Researcher: What is the target?

Modeller: A Bacillus methylated-DNA--protein-cysteine methyltransferase, a DNA repair enzyme. The site combines an N-terminal strand and loop with nearby helices.

Researcher: The target sequence is MGFYIEMTSPFGQAYIVEENNHITHLLFEKEELKQLQQDGLELRPAETELLKEAKRQLEEYFQGERKTFTLPLRQDGTPFQKKVWEALQSIPYGESRSYLDIACAVGNPKAVRAIGQANKRNALPILIPCHRVIGKNRSLTGYSGNETDKKAVLLDIENIAYKGK

The starting nanobody, numbered sequentially, is QVQLQESGGGLVQPGGSLRLSCAASGTTISRNFLGWYRQAPGKERELVASITKRGITFYAESVEGRFTISRDNVKNTLYLQMNSLKPEDTAMYYCRDRNANSWGQGTQVTVSS

Backbone model:
Amino acid sequence: MGFYIEMTSPFGQAYIVEENNHITHLLFEKEELKQLQQDGLELRPAETELLKEAKRQLEEYFQGERKTFTLPLRQDGTPFQKKVWEALQSIPYGESRSYLDIACAVGNPKAVRAIGQANKRNALPILIPCHRVIGKNRSLTGYSGNETDKKAVLLDIENIAYKGK
Amino acid sequence: QVQLQESGGGLVQPGGSLRLSCAASGTTISRNFLGWYRQAPGKERELVASITKRGITFYAESVEGRFTISRDNVKNTLYLQMNSLKPEDTAMYYCRDRNANSWGQGTQVTVSS
């Protein structure tokens, strides 16, 4: 049993998902929400106290007023993926890291491609700050069209320098 | 008191152009995170375009390449230039200032032959 709340984001309608008193997903497409249901998650719209708090913290982030989140998060994955997501959470607001930096932090400097895949599997963007990992020469490579635009907005919110396209 | 006043809507033929304006008072929009949203009857409000404090823009896929968000800091006004209009662009258009947590009252755009 899961619950979700909608919010109006700078990227369109967003959906915040809670399961078992943890935030599990932040989605920007309704089709992603439908996919969770097709995968067997029963979802109901609800304004739980946790979902209201998550919405409030995200609104404050987009306003430039919040730099850290205090939400219980849960994201299932392989042990390697979880190490990557933990390393991402260690990147302070307003700072960036290279993919190599993250690969070294998880103890496998040769795993740069796998870091990129773990970033793409991140169901909690912003809350687990995959946007703070920037490609070689501080470019936005590795993201496609719409996702590159979202990343650029997030980097601007946090005043993180990057090379534009 | 923050106030956002949209204007520039109207009736236009498919393929036509309109420019929407959102005049702001009670806030200086030059450093604010702003956007245009739209709502058609019976549908949810959806993003059209956003612009950050430093001018980074984001567009909904349905309007990318046809619409341009911009602002004039001297006039304290947000714009939406809409080109190549289609019937599915028919909606009430609202401006949003995230820093002021404010919405405008909306301006109607109708694209019909």

Modeller: All structures and binding effects here are computed, not measured. Substituted residues are always the binder's, and the partners they contact are the target's.

Researcher: The first mutant is K53S, F58Y, R98K. Lys53 grazes Asp156, Phe58 packs against Phe11 and Lys150, and Arg98 hydrogen-bonds to the Thr8 and Ser9 backbone. What happens to binding?

Modeller: Predicted binding becomes much weaker, with no reliable pose. Lysine may not reproduce arginine's hydrogen bonds.

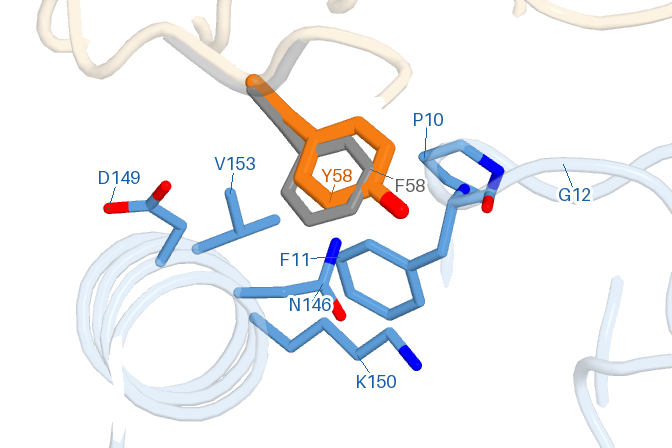
F58Y overlaid on the starting pose near target Phe11 and Lys150, with the old side chain gray, the new orange and target residues blue. Dashes in these pictures mark polar contacts in a single prediction; the description keeps to bonds found in a majority of the models.

Researcher: Next, F33Y, S50L, F58L. Phe33 touches Pro10, Phe62, Val153 and Ile157; Ser50 bonds to Pro10's backbone; Phe58 meets Phe11. Tighter or looser?

Modeller: Far looser in the prediction, with no credible placement. Leu50 lacks a hydrogen-bonding hydroxyl, while Tyr33 may push one into a greasy patch.

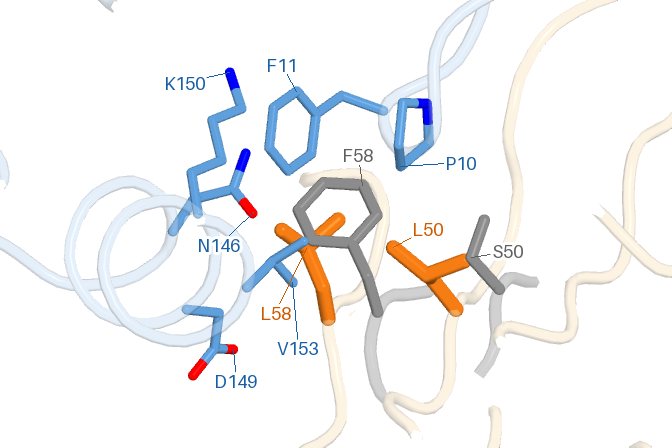
F58L and S50L near target Pro10 and Phe11.

Researcher: Is F58I, R96M, R98K an upgrade? Phe58 rests on Phe11, Arg98 on Ser9 and Pro10, and Arg96 has no steady partner.

Modeller: No, a large predicted downgrade. Without a dependable pose, the cause is unclear.

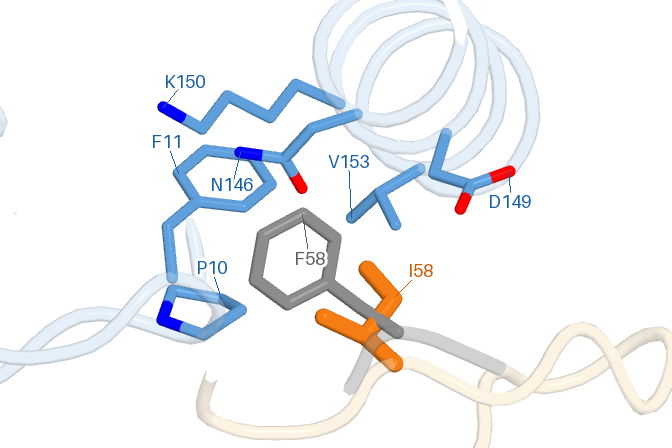
F58I near target Phe11 and Lys150.

Researcher: Predict engagement for F33L, F58L, R98Y. Phe33 and Arg98 both touch Pro10, and Phe58 touches Phe11.

Modeller: Probably much stronger, making this the current lead. Leu33 keeps Pro10 and Ile157; Leu58 keeps Phe11, Asp149 and Lys150. Tyr98 retains the Ser9 backbone bond and adds packing against Phe62. Its ring plausibly suits that nonpolar surface, though no substitution can claim sole credit.

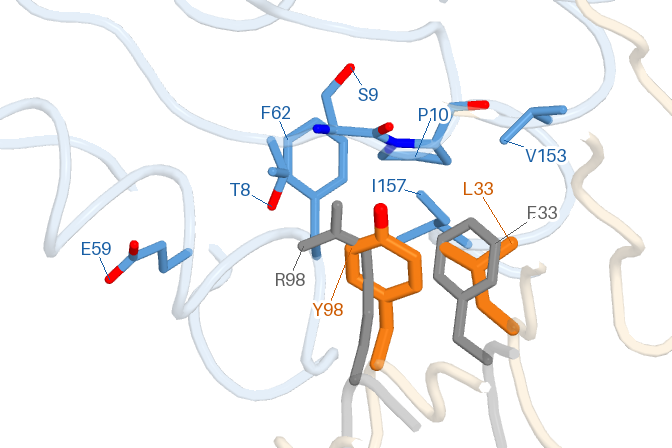
R98Y and F33L near target Ser9, Pro10, Phe62 and Ile157.

Researcher: Before I order I56V, L58Y, Y98K, does it hurt binding? In the current lead, Ile56 touches Ala152 and Lys165, Leu58 Phe11, and Tyr98 Ser9, Pro10 and Phe62.

Modeller: Yes, predicted binding suffers badly. Tyr58 gains a hydrogen bond to Asn146, but Val56 trades Lys165 for Val153, and Lys98 leaves Ser9 and Pro10. Losing that loop coverage may outweigh the new bond.

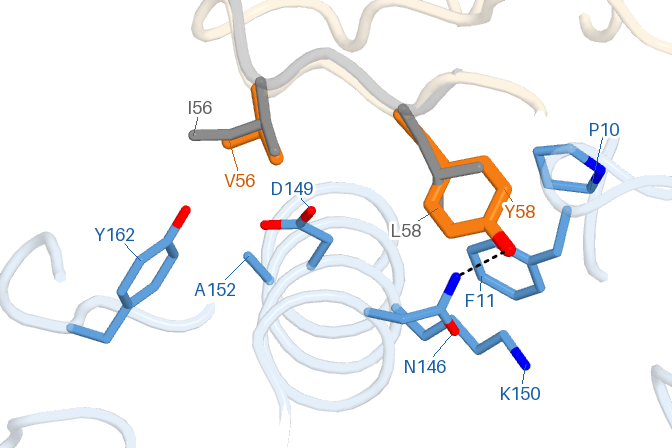
L58Y and I56V near target Phe11, Asn146 and Ala152.

Researcher: What does I56D, L58I, Y98I do? The old residues contact Ala152, Phe11 and Pro10, respectively.

Modeller: Modelled binding weakens sharply, and no convincing pose emerges. Asp56 may be repelled by target Asp156, and Ile98 cannot hydrogen-bond through its side chain.

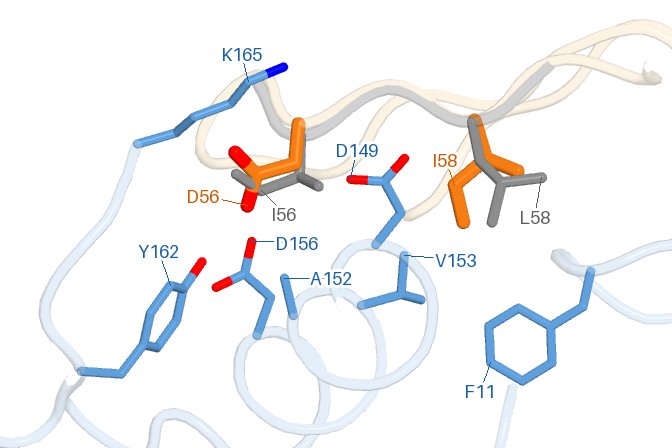
L58I and I56D overlaid on the current lead's pose near target Phe11 and Asp156.

Researcher: Tighter or looser with L33F, I56V, N101S? Leu33 touches Pro10 and Ile157, Ile56 reaches Lys165, and Asn101 bonds to Gln63.

Modeller: Much looser, as computed. Ser101 keeps Gln63 and Phe33 adds Val153, but Val56 loses Lys165. Binder Tyr98 also loses its Ser9 bond and Phe62 contact, perhaps displaced by the bulkier Phe33.

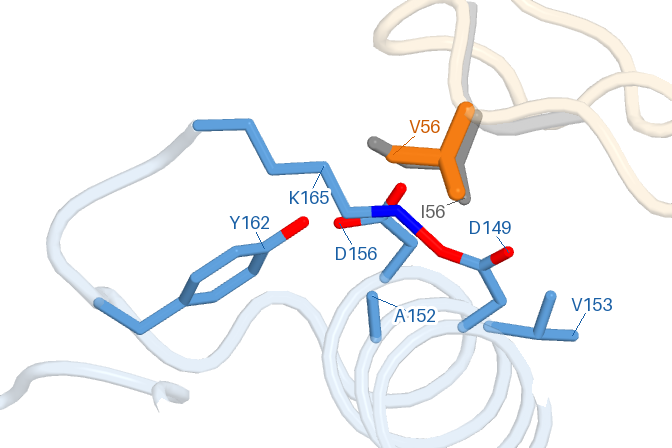
I56V near target Ala152 and Lys165.

Researcher: Does L58Y, Y98D, N99A improve on the current lead? Leu58 meets Phe11, Tyr98 covers Pro10 and Phe62, and Asn99 bonds to Gln63's backbone.

Modeller: No, it's a steep predicted downgrade. Tyr58 adds Val153, but Asp98 only brushes Gln63 and Ala99 has no stable contact. CDR3 largely lets go, which likely explains the drop.

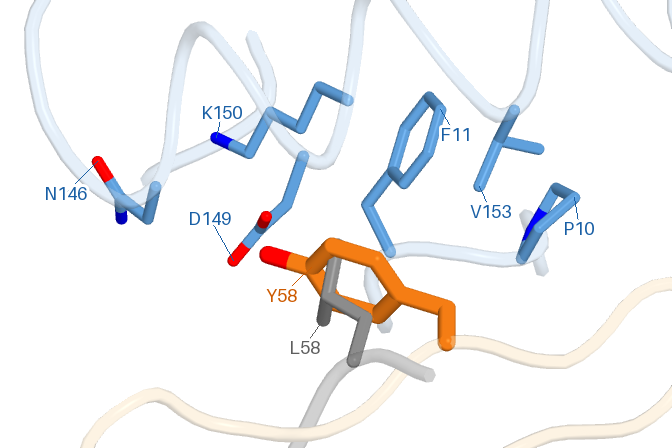
L58Y near target Phe11 and Val153.

Researcher: What engagement do you expect from L33Y, R54Q, I56L? Leu33 touches Ile157, Arg54 forms a salt bridge with Asp156, and Ile56 touches Ala152.

Modeller: Probably far weaker, with no trustworthy pose. Glutamine removes the charge pair, and Tyr33 may again fit its nonpolar surroundings poorly.

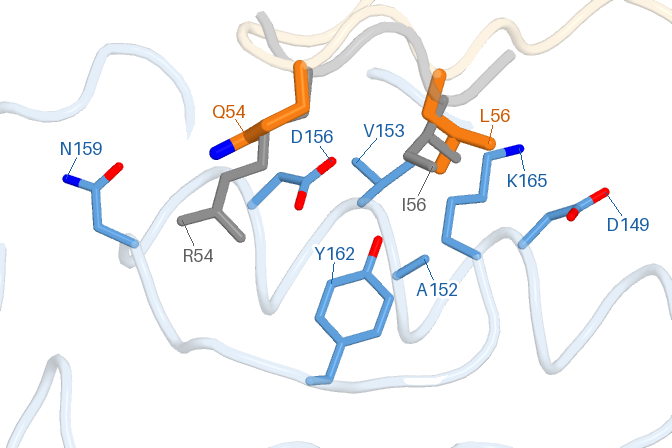
I56L and R54Q near target Ala152 and Asp156.

Researcher: Would S50R, Y98F, N101D hurt? Ser50 bonds to Pro10's backbone, Tyr98 to Ser9's, and Asn101 to Gln63.

Modeller: Yes, severely in the prediction, which finds no settled pose. Arginine may be too large beside Pro10, and Phe98 lacks tyrosine's hydroxyl.

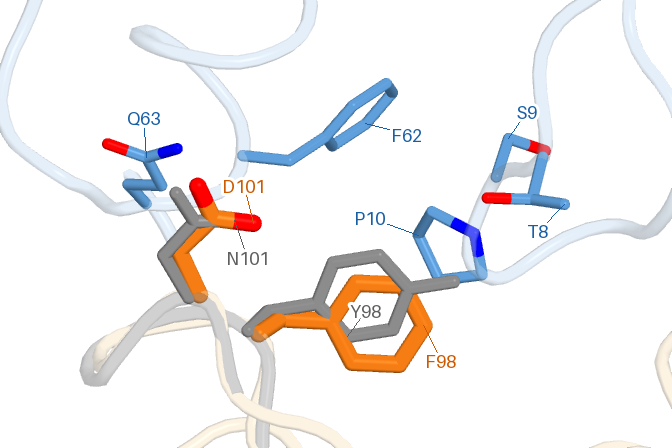
Y98F and N101D overlaid on the current lead's pose near target Ser9 and Gln63.

Researcher: What follows from T52Y, R54N, I56P? Thr52 hydrogen-bonds to Asp156 and touches Val153, Arg54 pairs with Asp156, and Ile56 meets Ala152.

Modeller: Much weaker predicted binding, without a reliable pose. Tyrosine could crowd the target helix, and proline could distort CDR2.

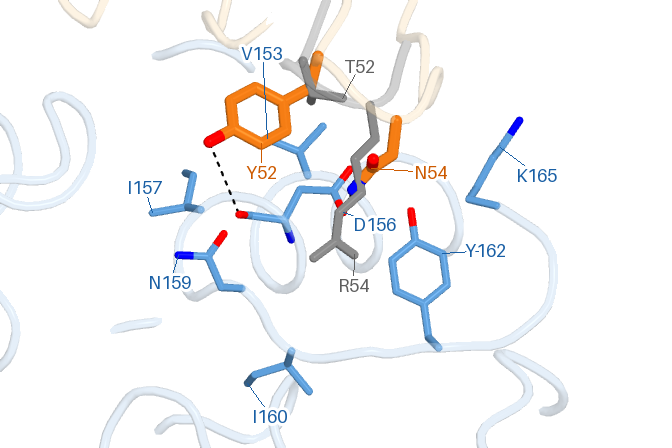
R54N and T52Y near target Val153 and Asp156.

Researcher: Tighter or looser after K53T, R54M, Y98H? Lys53 bonds to Asn159, Arg54 to Asp156, and Tyr98 to Ser9's backbone.

Modeller: Far looser in the model, and the pose shifts. Thr53 bonds to Asp156 and Met54 meets Tyr162 and Gly164, but His98 keeps only Pro10. Binder Tyr37 also loses its Ser9 backbone bond, suggesting a poorer grip on that loop.

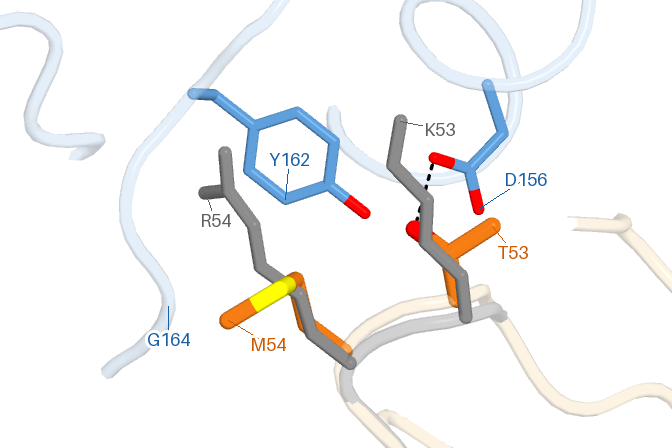
R54M and K53T near target Asp156 and Tyr162, with the old binder overlaid on the new pose.

Researcher: Is K53Y, R54Y, I56D an upgrade? The old residues contact Asn159, Asp156 and Ala152, respectively.

Modeller: No, a major predicted downgrade, with no credible placement. Removing two positive charges and adding a negative one may be unfavorable beside target Asp156.

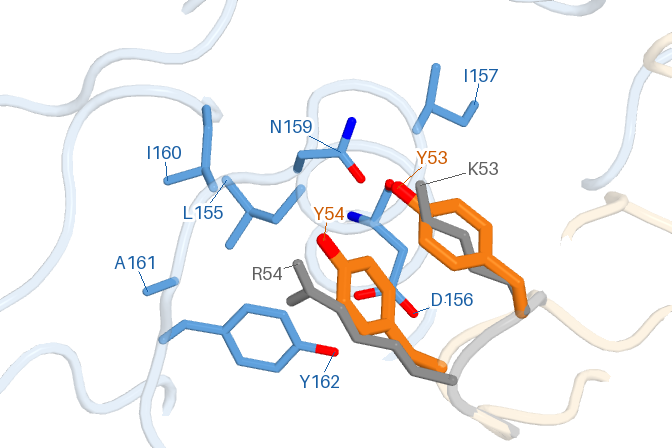
R54Y and K53Y overlaid on the current lead's pose near target Asp156 and Asn159.

Researcher: Predict engagement for R54P, Y98K, N101T. Arg54 pairs with Asp156, Tyr98 covers Pro10 and Phe62, and Asn101 bonds to Gln63.

Modeller: Probably much weaker, and the pose is unresolved. Proline may strain CDR2 while CDR3 loses its aromatic packing.

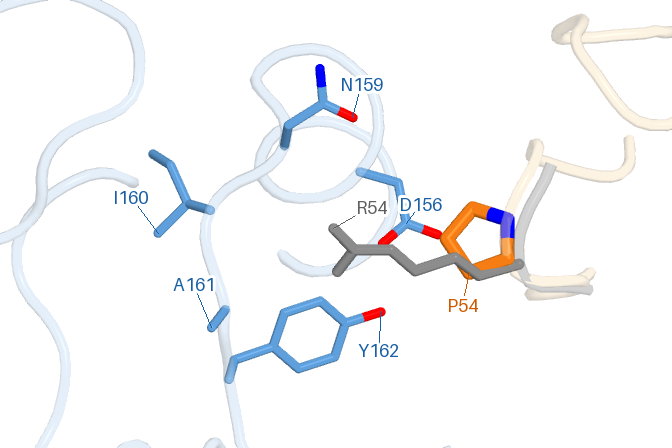
R54P overlaid on the current lead's pose near target Asp156 and Ile160.

Researcher: Does R31S, N32K, I56F cost any binding? Arg31 and Asn32 have no steady partners; Ile56 touches Ala152 and Lys165.

Modeller: Yes, predicted binding suffers. Ser31 and Lys32 make no lasting contacts either, while Phe56 keeps Ala152 but trades Lys165 for Asp149. A ring may suit this charged neighborhood poorly.

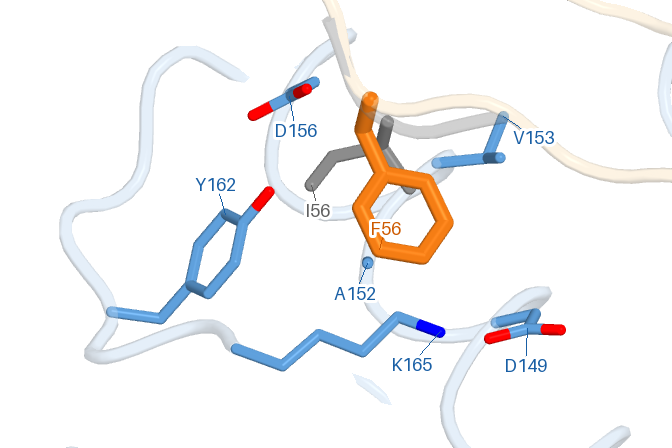
I56F near target Asp149, Ala152 and Lys165.

Researcher: What does L33I, R54P, T57S do? Leu33 touches Pro10 and Ile157, Arg54 pairs with Asp156, and Thr57 skims Asp149.

Modeller: Computed binding becomes much weaker, with no dependable pose. Pro54 is again a suspect, though isoleucine's different branching could also disturb packing.

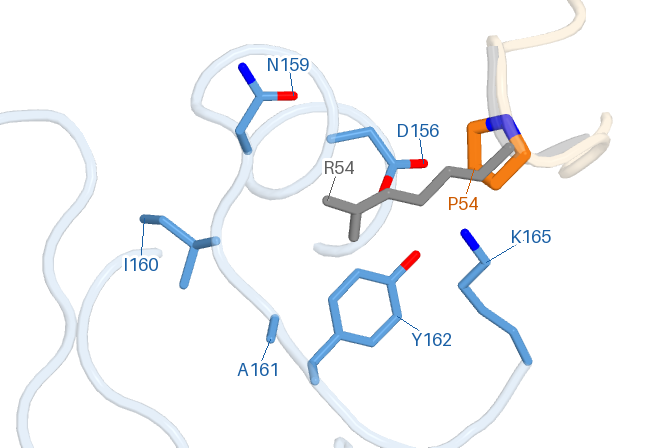
R54P near target Asp156 and Asn159.

Researcher: Tighter or looser with S50T, R54I, I56T? Ser50 bonds to Pro10's backbone, Arg54 pairs with Asp156, and Ile56 touches Ala152 and Lys165.

Modeller: Tighter in the prediction, so this becomes the current lead. Thr50 preserves the Pro10 bond, Ile54 lies against Asp156 and Lys165, and Thr56 hydrogen-bonds to Asp156 and Tyr162. Binder Tyr37 gains a bond to Gly12's backbone. Together, these plausibly outweigh the lost salt bridge.

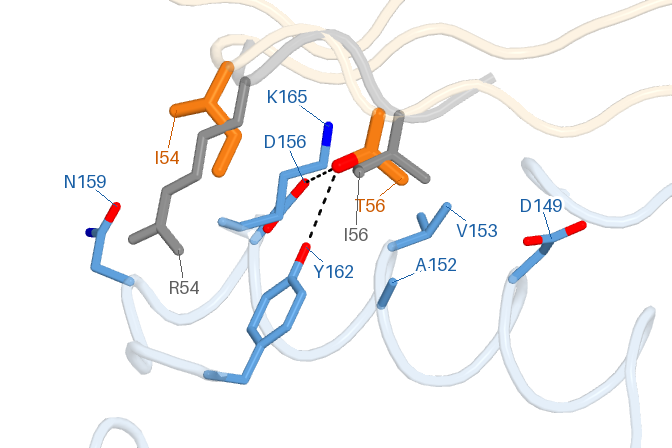
I56T and R54I near target Asp156, Tyr162 and Lys165.

Researcher: Which design is best overall?

Modeller: That one, carrying F33L, S50T, R54I, I56T, F58L and R98Y. Its interface is confidently modelled, and its predicted binding far exceeds the starting design's. Its sequence is QVQLQESGGGLVQPGGSLRLSCAASGTTISRNLLGWYRQAPGKERELVATITKIGTTLYAESVEGRFTISRDNVKNTLYLQMNSLKPEDTAMYYCRDYNANSWGQGTQVTVSS

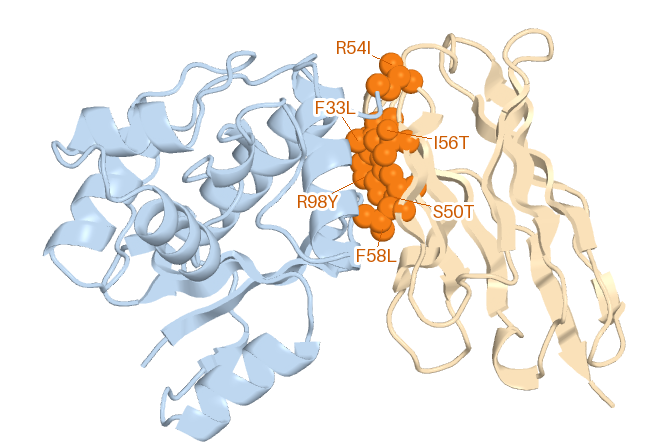
The final complex, with the target pale blue, the binder pale orange and side chains that differ from the start as orange spheres.

Researcher: What does this target want from a binder?

Modeller: The predictions favor covering target Thr8 through Gly12 with nonpolar packing and bonds to its backbone. Binder Tyr37, Thr50 and Tyr98 supply those bonds, with Tyr98 also reaching target Phe62. Leucines at binder positions 33, 47 and 58 cover target Pro10 and Phe11. Small hydroxyl side chains at binder positions 52 and 56 suit target Asp156, and position 54 can be hydrophobic. Binder Asn99 and Asn101 hold target Gln63.

The predictions discourage replacing binder Tyr98, or introducing tyrosine at 33, bulk at 50 or 52, proline in CDR2 or aspartate at 56. Every substitution comes with others, so these preferences remain inferences.